# Mutations in a nanobody designed against a YdeI/OmpD-associated family protein

The chemical problem at this site was to cover exposed aromatic and methionine side chains while accommodating the charged groups among them. The target, a YdeI/OmpD-associated family protein from Devosiaceae, presented this mixed surface on its helices and an adjoining loop. The binder was a nanobody (VHH). All structures and effects on binding reported here came from computation, not experiment.

Target sequence: MEPFVAEALEQRGVRAQYDARPPYQRNDYLLWINKAKLDDTKQKRLAQMLDELENGGVYMNMAWNG

Starting nanobody sequence: DVQLQESGGGLVQAGGSLRLSCAASGSISSLFMTGWWRQAPGKEREFVARIIIGVDTLLADSVKGRFTISIDSAENTLALQMNRLKPEDTAVYYCFAFDDDLYWGQGTQVTVSS

Residues were numbered sequentially along each chain, not by an antibody scheme. In the starting model, the nanobody's first complementarity-determining region (CDR1) placed Phe32 against target Leu31, Trp32, Lys35 and Met60. CDR2 faced target Tyr24, Asp28 and Lys35, while CDR3 reached from target Trp32 and Arg45 to the loop around Met62, which framework residues also touched. Each mutant was built on the running best, initially the starting design, and compared with it.

Mutant 1. Changing leucine 58 to histidine in CDR2, with phenylalanine 98 to lysine and leucine 102 to phenylalanine in CDR3, was predicted to improve recognition of the target. Lys98 lay against target Trp32 and Met60, as the phenylalanine had, and added hydrogen bonds to target Gln48 and Asn61. Lysine plausibly suited this spot because its hydrocarbon stem can cover nonpolar groups while its amine reaches polar ones. His58 stayed on target Tyr24, and Phe102 on target Asn61 and Met62. Elsewhere, binder Phe47 gained contact with target Tyr24 and Tyr59, while binder Ile53 lost a backbone hydrogen bond to target Lys35. The gain could not be apportioned, and all three mutations were carried forward.

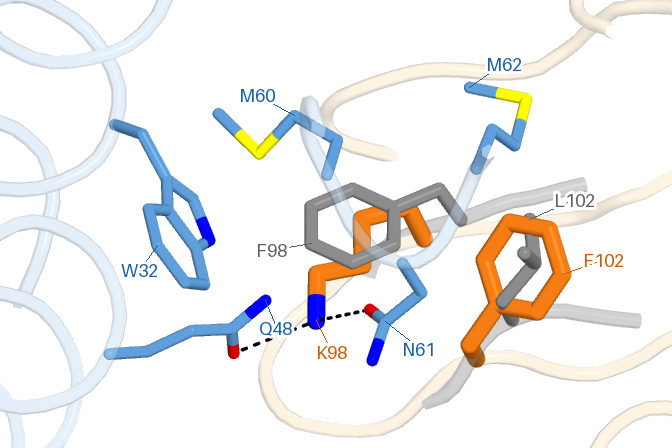
Phenylalanine 98 to lysine and leucine 102 to phenylalanine beside target Trp32, Gln48, Met60, Asn61 and Met62, with old side chains in gray, new ones in orange and target residues in blue. Only one of the repeated predictions is pictured each time, with dashes for its possible hydrogen bonds; only those that persist from model to model count as bonds in the text.

Mutant 2. The modeled complex suggested that isoleucine 52 to valine in CDR2 and aspartate 101 to glutamate in CDR3 together tightened binding. Asp101 had lacked a stable partner, whereas Glu101, longer by one methylene, formed a salt bridge with target Lys44. Ile52 had rested on target Asp28, and the smaller valine only grazed Asp28 and Leu31. Binder Arg50 also gained a hydrogen bond to target Tyr59. The new ion pair offered a likely explanation, although neither mutation was tested alone. This mutant became the running best.

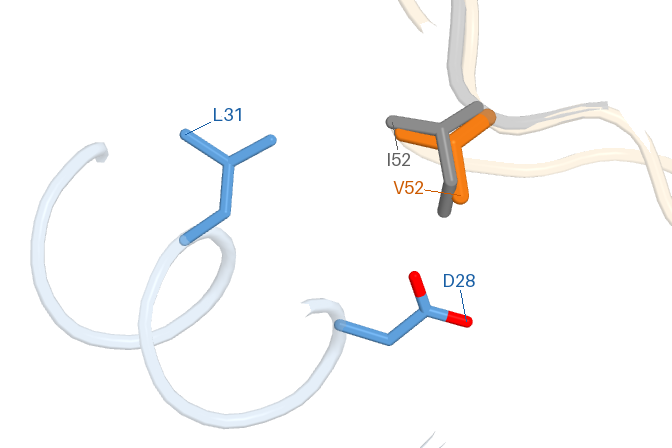
Isoleucine 52 to valine, with target Asp28 and Leu31.

Mutant 3. Lysine 98 to tyrosine, aspartate 99 to glutamate and phenylalanine 102 to leucine, all in CDR3, were likely a setback in combination. Tyr98 preserved the packing and the hydrogen bond to target Gln48, but lost the bond to target Asn61. Glu99 kept the backbone hydrogen bond to target Trp32 and added salt bridges with target Lys35 and Arg45. Leu102 touched the same residues as Phe102, but the framework contacts shifted, and binder Arg45 lost its main-chain hydrogen bond with target Ala63. The added ion pairs apparently did not offset these losses, and the mutant was set aside.

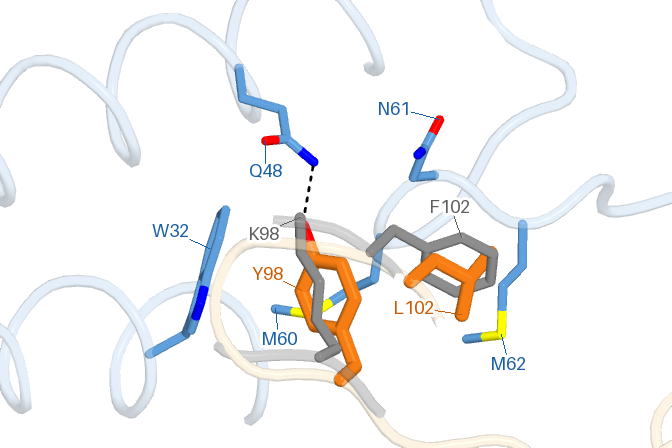
Lysine 98 to tyrosine and phenylalanine 102 to leucine, with target Trp32, Gln48, Met60, Asn61 and Met62.

Mutant 4. With leucine 31 to phenylalanine in CDR1, glutamate 101 to aspartate and phenylalanine 102 to leucine, recognition was expected to deteriorate. Binder position 31 made no lasting contact in either form. Shortening residue 101 removed the salt bridge with target Lys44. Leu102 again accompanied loss of the main-chain bond between binder Arg45 and target Ala63, and binder Phe47 left target Tyr59 and Met62. Either CDR3 mutation could have been responsible, and the running best was retained.

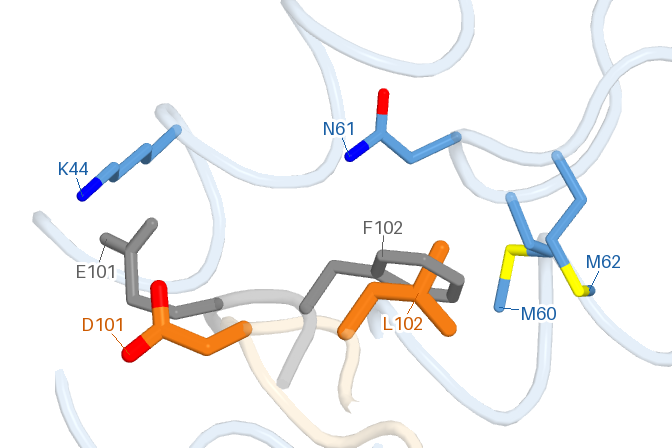
Phenylalanine 102 to leucine and glutamate 101 to aspartate, with target Lys44, Met60, Asn61 and Met62.

Mutant 5. Modeling suggested that serine 30 to aspartate, relative to the running best, left binding essentially unchanged. Neither side chain at this CDR1 position engaged the target consistently, so the added charge had no evident partner. Ser30 was kept.

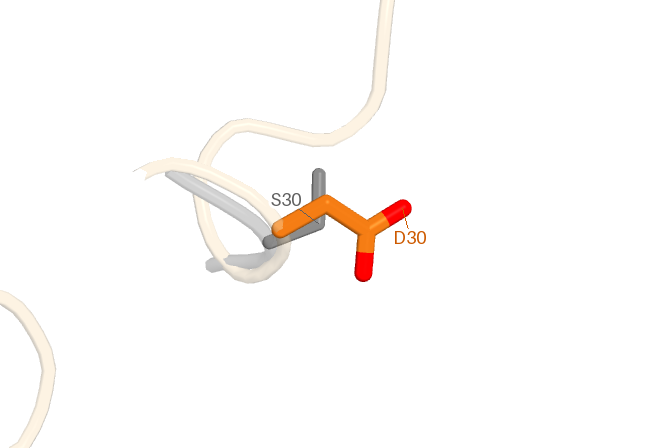
Serine 30 to aspartate, with no target residue near enough to be drawn.

Mutant 6. Isoleucine 28 to leucine was likely a wash. This CDR1 mutation exchanged one hydrophobic isomer for another at a position without sustained target contact, and it was not adopted.

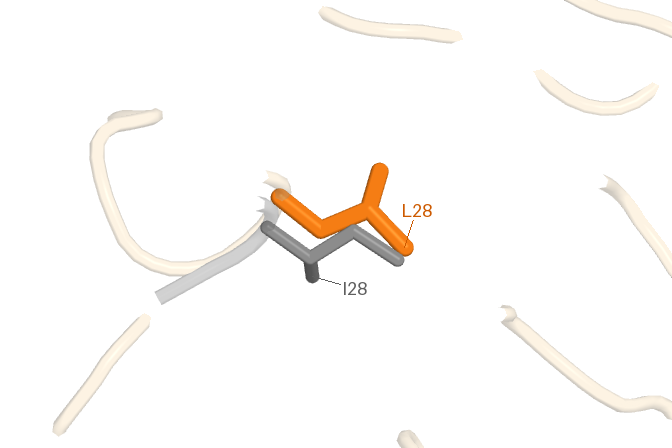
Isoleucine 28 to leucine, with no target residue within drawing range.

Mutant 7. When phenylalanine 96 to isoleucine and aspartate 100 to tryptophan were introduced in CDR3, predicted recognition deteriorated sharply. Ile96 still touched target Met62. Asp100 had formed a salt bridge with target Arg45, whereas Trp100 leaned on target Lys44. The neighboring salt bridge from binder Glu101 to that lysine disappeared, as did the main-chain bond to target Ala63. The bulky indole may have disrupted pairing across this basic patch, though a cost from Ile96 could not be excluded. Both mutations were discarded.

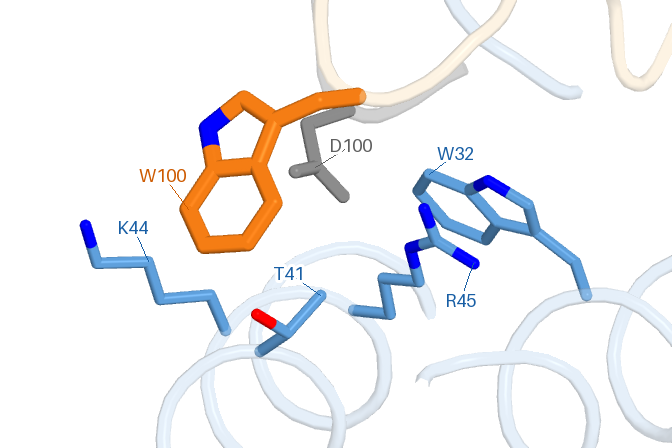
Aspartate 100 to tryptophan, with target Trp32, Thr41, Lys44 and Arg45.

Mutant 8. The model indicated that aspartate 99 to asparagine made no appreciable difference to binding. Both residues hydrogen-bonded to target Trp32 through the backbone, an interaction that did not require a charged side chain. The running best was unchanged.

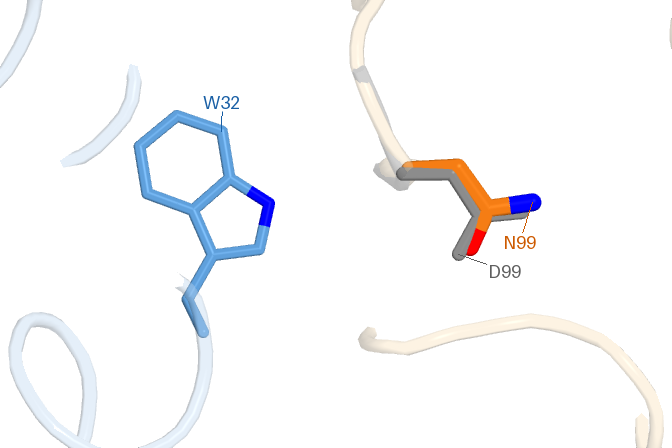
Aspartate 99 to asparagine, with target Trp32.

Mutant 9. Lysine 98 to tyrosine, aspartate 99 to glutamate and glutamate 101 to aspartate were together likely a major setback. As in mutant 3, Tyr98 lacked the hydrogen bond to target Asn61, and Glu99 paired with target Lys35 and Arg45. Here Asp101 also failed to reach target Lys44, binder Arg50 lost its bond to target Tyr59, and binder Phe47 left target Tyr24. These scattered losses seemed to outweigh the new salt bridges, and nothing was carried forward.

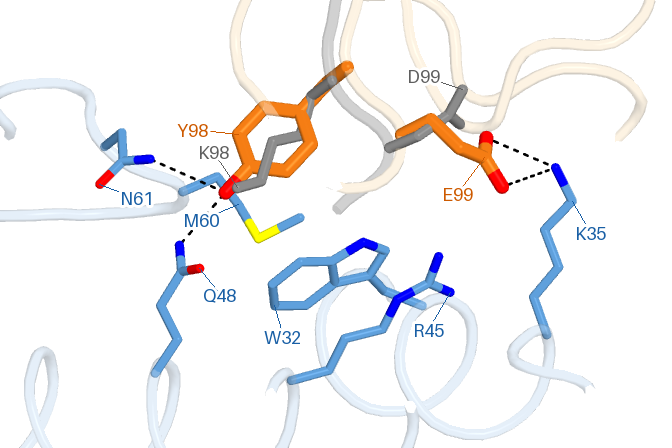
Lysine 98 to tyrosine and aspartate 99 to glutamate, with target Trp32, Lys35, Arg45, Gln48, Met60 and Asn61.

Mutant 10. Changing aspartate 100 to phenylalanine was predicted to impair recognition. The ring settled against target Trp32 and Lys44, but the salt bridge to target Arg45 was lost, along with that between binder Glu101 and target Lys44. Because it was made alone, this mutation supported the inference from mutant 7 that an aromatic group here cost more in polar interactions than it returned in packing. It was not kept.

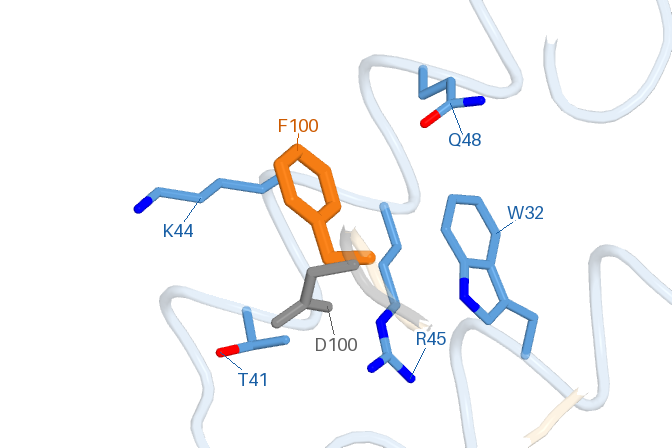
Aspartate 100 to phenylalanine, with target Trp32, Thr41, Lys44, Arg45 and Gln48.

Mutant 11. Modeling suggested that phenylalanine 32 to leucine, aspartate 100 to isoleucine and phenylalanine 102 to tryptophan greatly loosened binding. No reliable arrangement of the complex emerged, so new contacts could not be assigned. The mutations had removed the ring lying on target Leu31, Trp32 and Lys35, eliminated the charge facing target Arg45, and enlarged the side chain beside target Asn61 and Met62. Any of these might have contributed, and the mutant was dropped.

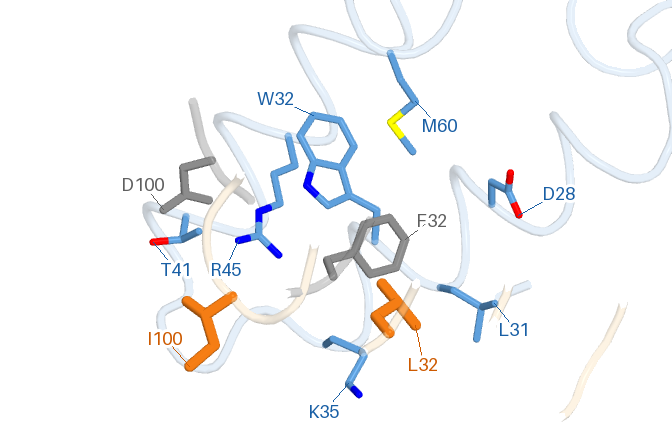
Phenylalanine 32 to leucine and aspartate 100 to isoleucine, with target Asp28, Leu31, Trp32, Lys35, Thr41, Arg45 and Met60.

Mutant 12. Phenylalanine 32 to tyrosine, paired with aspartate 56 to asparagine in CDR2, was likely neutral. Tyr32 preserved the ring's packing and added hydrogen bonds to the backbone of target Asp28 and Trp32. Asn56 removed a negative charge close to target Asp28 but made no regular contact itself. Both changes looked chemically favorable, so the contacts did not explain the absence of a gain. The pair was not adopted.

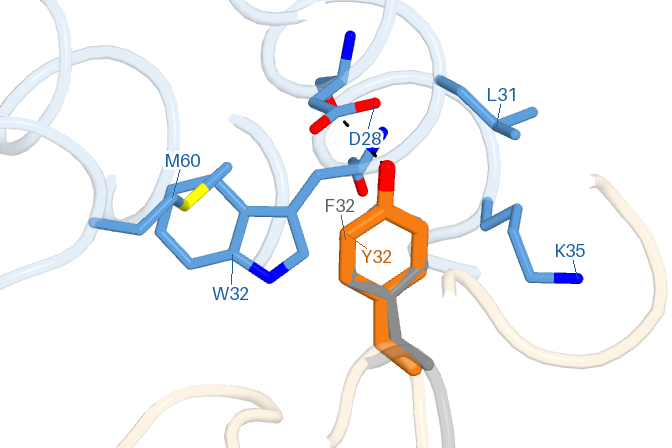
Phenylalanine 32 to tyrosine, with target Asp28, Leu31, Trp32, Lys35 and Met60.

Mutant 13. With arginine 50 to glutamate in CDR2, aspartate 99 to glycine and phenylalanine 102 to leucine, recognition was expected to decline. Arg50 had supplied a salt bridge to target Asp28 and a hydrogen bond to target Tyr59. Glu50 made neither, resting on target Tyr24 with its negative charge near Asp28. Gly99 retained the backbone bond to target Trp32, while Leu102 once more coincided with loss of the main-chain bond to target Ala63. Charge repulsion was a plausible contributor but was not isolated. The running best stood.

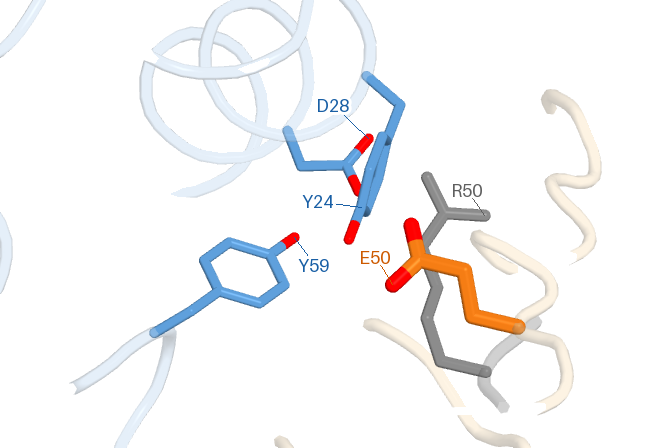
Arginine 50 to glutamate, with target Tyr24, Asp28 and Tyr59.

Mutant 14. The modeled complex suggested that serine 29 to leucine in CDR1, phenylalanine 32 to tyrosine and aspartate 100 to serine jointly tightened binding. Position 29 remained without a stable partner. Tyr32 kept its packing and hydrogen-bonded to the backbone of target Asp28. Ser100 replaced the salt bridge to target Arg45 with a hydrogen bond and, unlike the aromatic substitutions, spared the pairing of binder Glu101 with target Lys44. A small polar residue thus appeared sufficient at position 100. No single mutation could be credited, particularly as Tyr32 had brought no net gain in mutant 12. All three entered the running best.

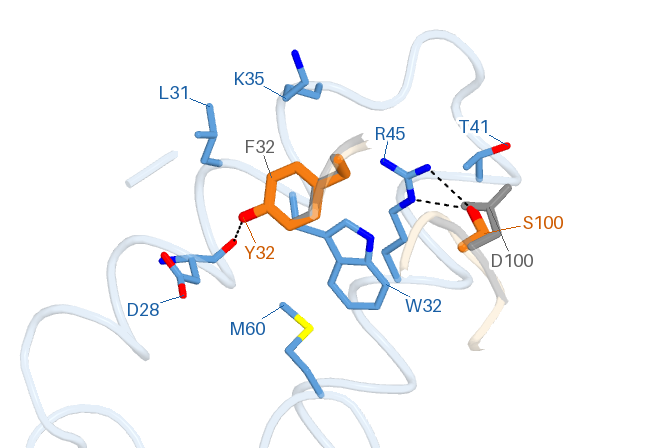
Phenylalanine 32 to tyrosine and aspartate 100 to serine, with target Asp28, Leu31, Trp32, Lys35, Thr41, Arg45 and Met60.

Mutant 15. Aspartate 99 to glutamate, made alone, was likely an improvement. The backbone hydrogen bond to target Trp32 persisted, but the salt bridges seen in mutants 3 and 9 were not evident, so the contacts did not account for the gain. The result hinted that those earlier setbacks arose from the accompanying mutations, although the background had since changed. Glu99 was carried forward.

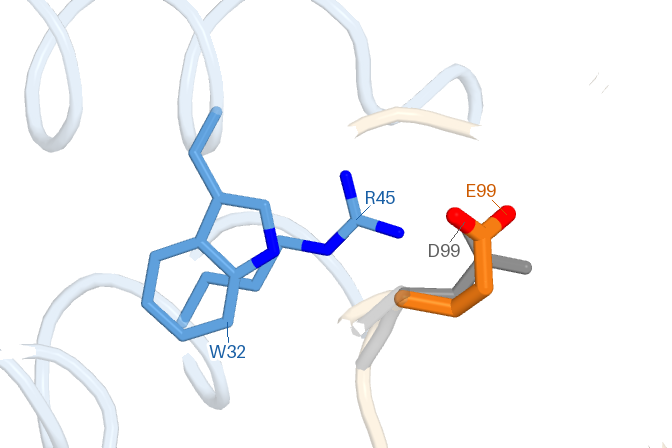
Aspartate 99 to glutamate, with target Trp32 and Arg45.

Mutant 16. When tyrosine 32 to serine was combined with glutamate 101 to glutamine, predicted recognition deteriorated severely. The nanobody could no longer be placed on the target with confidence. Serine lacked the ring that had covered target Leu31, Trp32 and Lys35, and glutamine lacked the charge that had paired with target Lys44. Their separate effects were unresolved, and neither was kept.

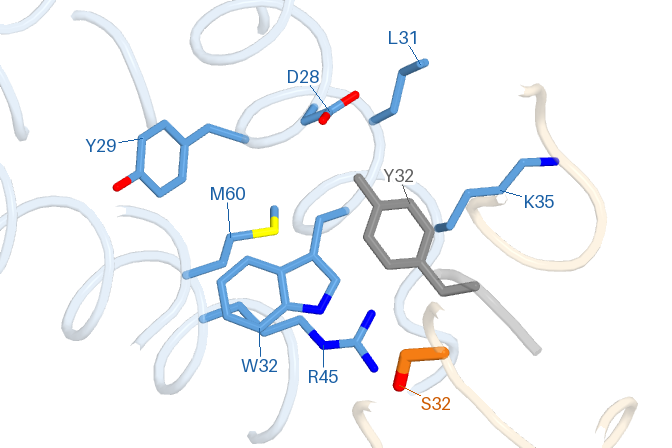
Tyrosine 32 to serine, with target Asp28, Tyr29, Leu31, Trp32, Lys35, Arg45 and Met60.

Mutant 17. Modeling suggested that lysine 98 to phenylalanine, versus the running best, greatly weakened binding. Restoring this one starting residue left no dependable model of the complex. Phenylalanine had packed on target Trp32 and Met60 in the starting design, but its side chain could not supply lysine's hydrogen bonds to target Gln48 and Asn61. Together with the tyrosine mutants, this implied that the matured interface relied on a flexible, polar-tipped residue here. Lys98 was retained.

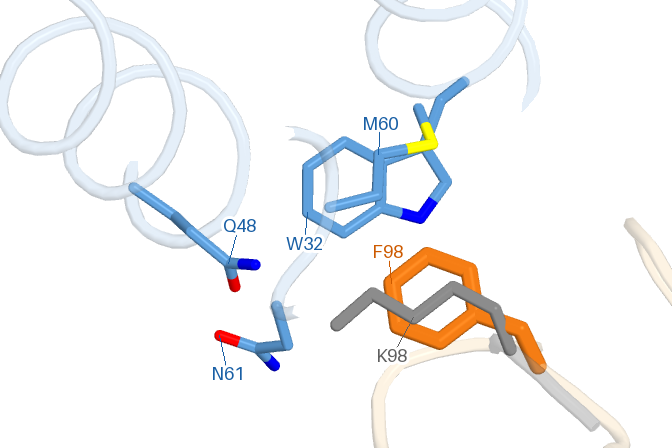
Lysine 98 to phenylalanine, with target Trp32, Gln48, Met60 and Asn61.

The best design overall was mutant 15, which had a confidently modeled interface and was predicted to bind far better than the start. It carried Leu29, Tyr32, Val52, His58, Lys98, Glu99, Ser100, Glu101 and Phe102.

Final nanobody sequence: DVQLQESGGGLVQAGGSLRLSCAASGSILSLYMTGWWRQAPGKEREFVARIVIGVDTHLADSVKGRFTISIDSAENTLALQMNRLKPEDTAVYYCFAKESEFYWGQGTQVTVSS

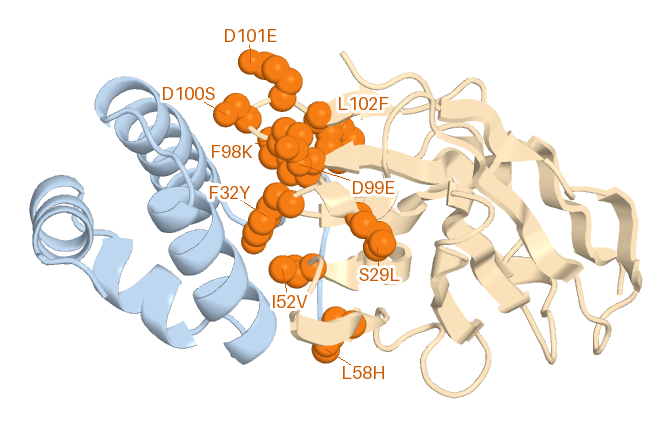
The whole final complex, with the target in pale blue, the nanobody in pale orange and side chains that differ from the start as orange spheres.

The predictions favored a binder that covered the target's nonpolar core and satisfied the polar groups around it. Lysine at binder position 98 had the most direct support, spanning target Trp32 and Met60 while bonding to Gln48 and Asn61. Glutamate was preferred to aspartate at position 99 in the one direct comparison. Evidence from combined mutations favored phenylalanine or tyrosine at 32 against the target helix, arginine at 50 opposite target Asp28, a small polar or acidic residue at 100 facing target Arg45, and glutamate at 101 to reach target Lys44. Phenylalanine at 102, with binder Trp37, Phe47 and Phe96, covered target Met62, while Phe47 and His58 met target Tyr24. Binder positions 28 to 31 offered little direct contact. The predictions disfavored aromatic residues at 98 and bulky hydrophobic residues at 100 and, less directly, loss of the ring at 32, an acid at 50, a shortened or neutralized side chain at 101, and leucine at 102.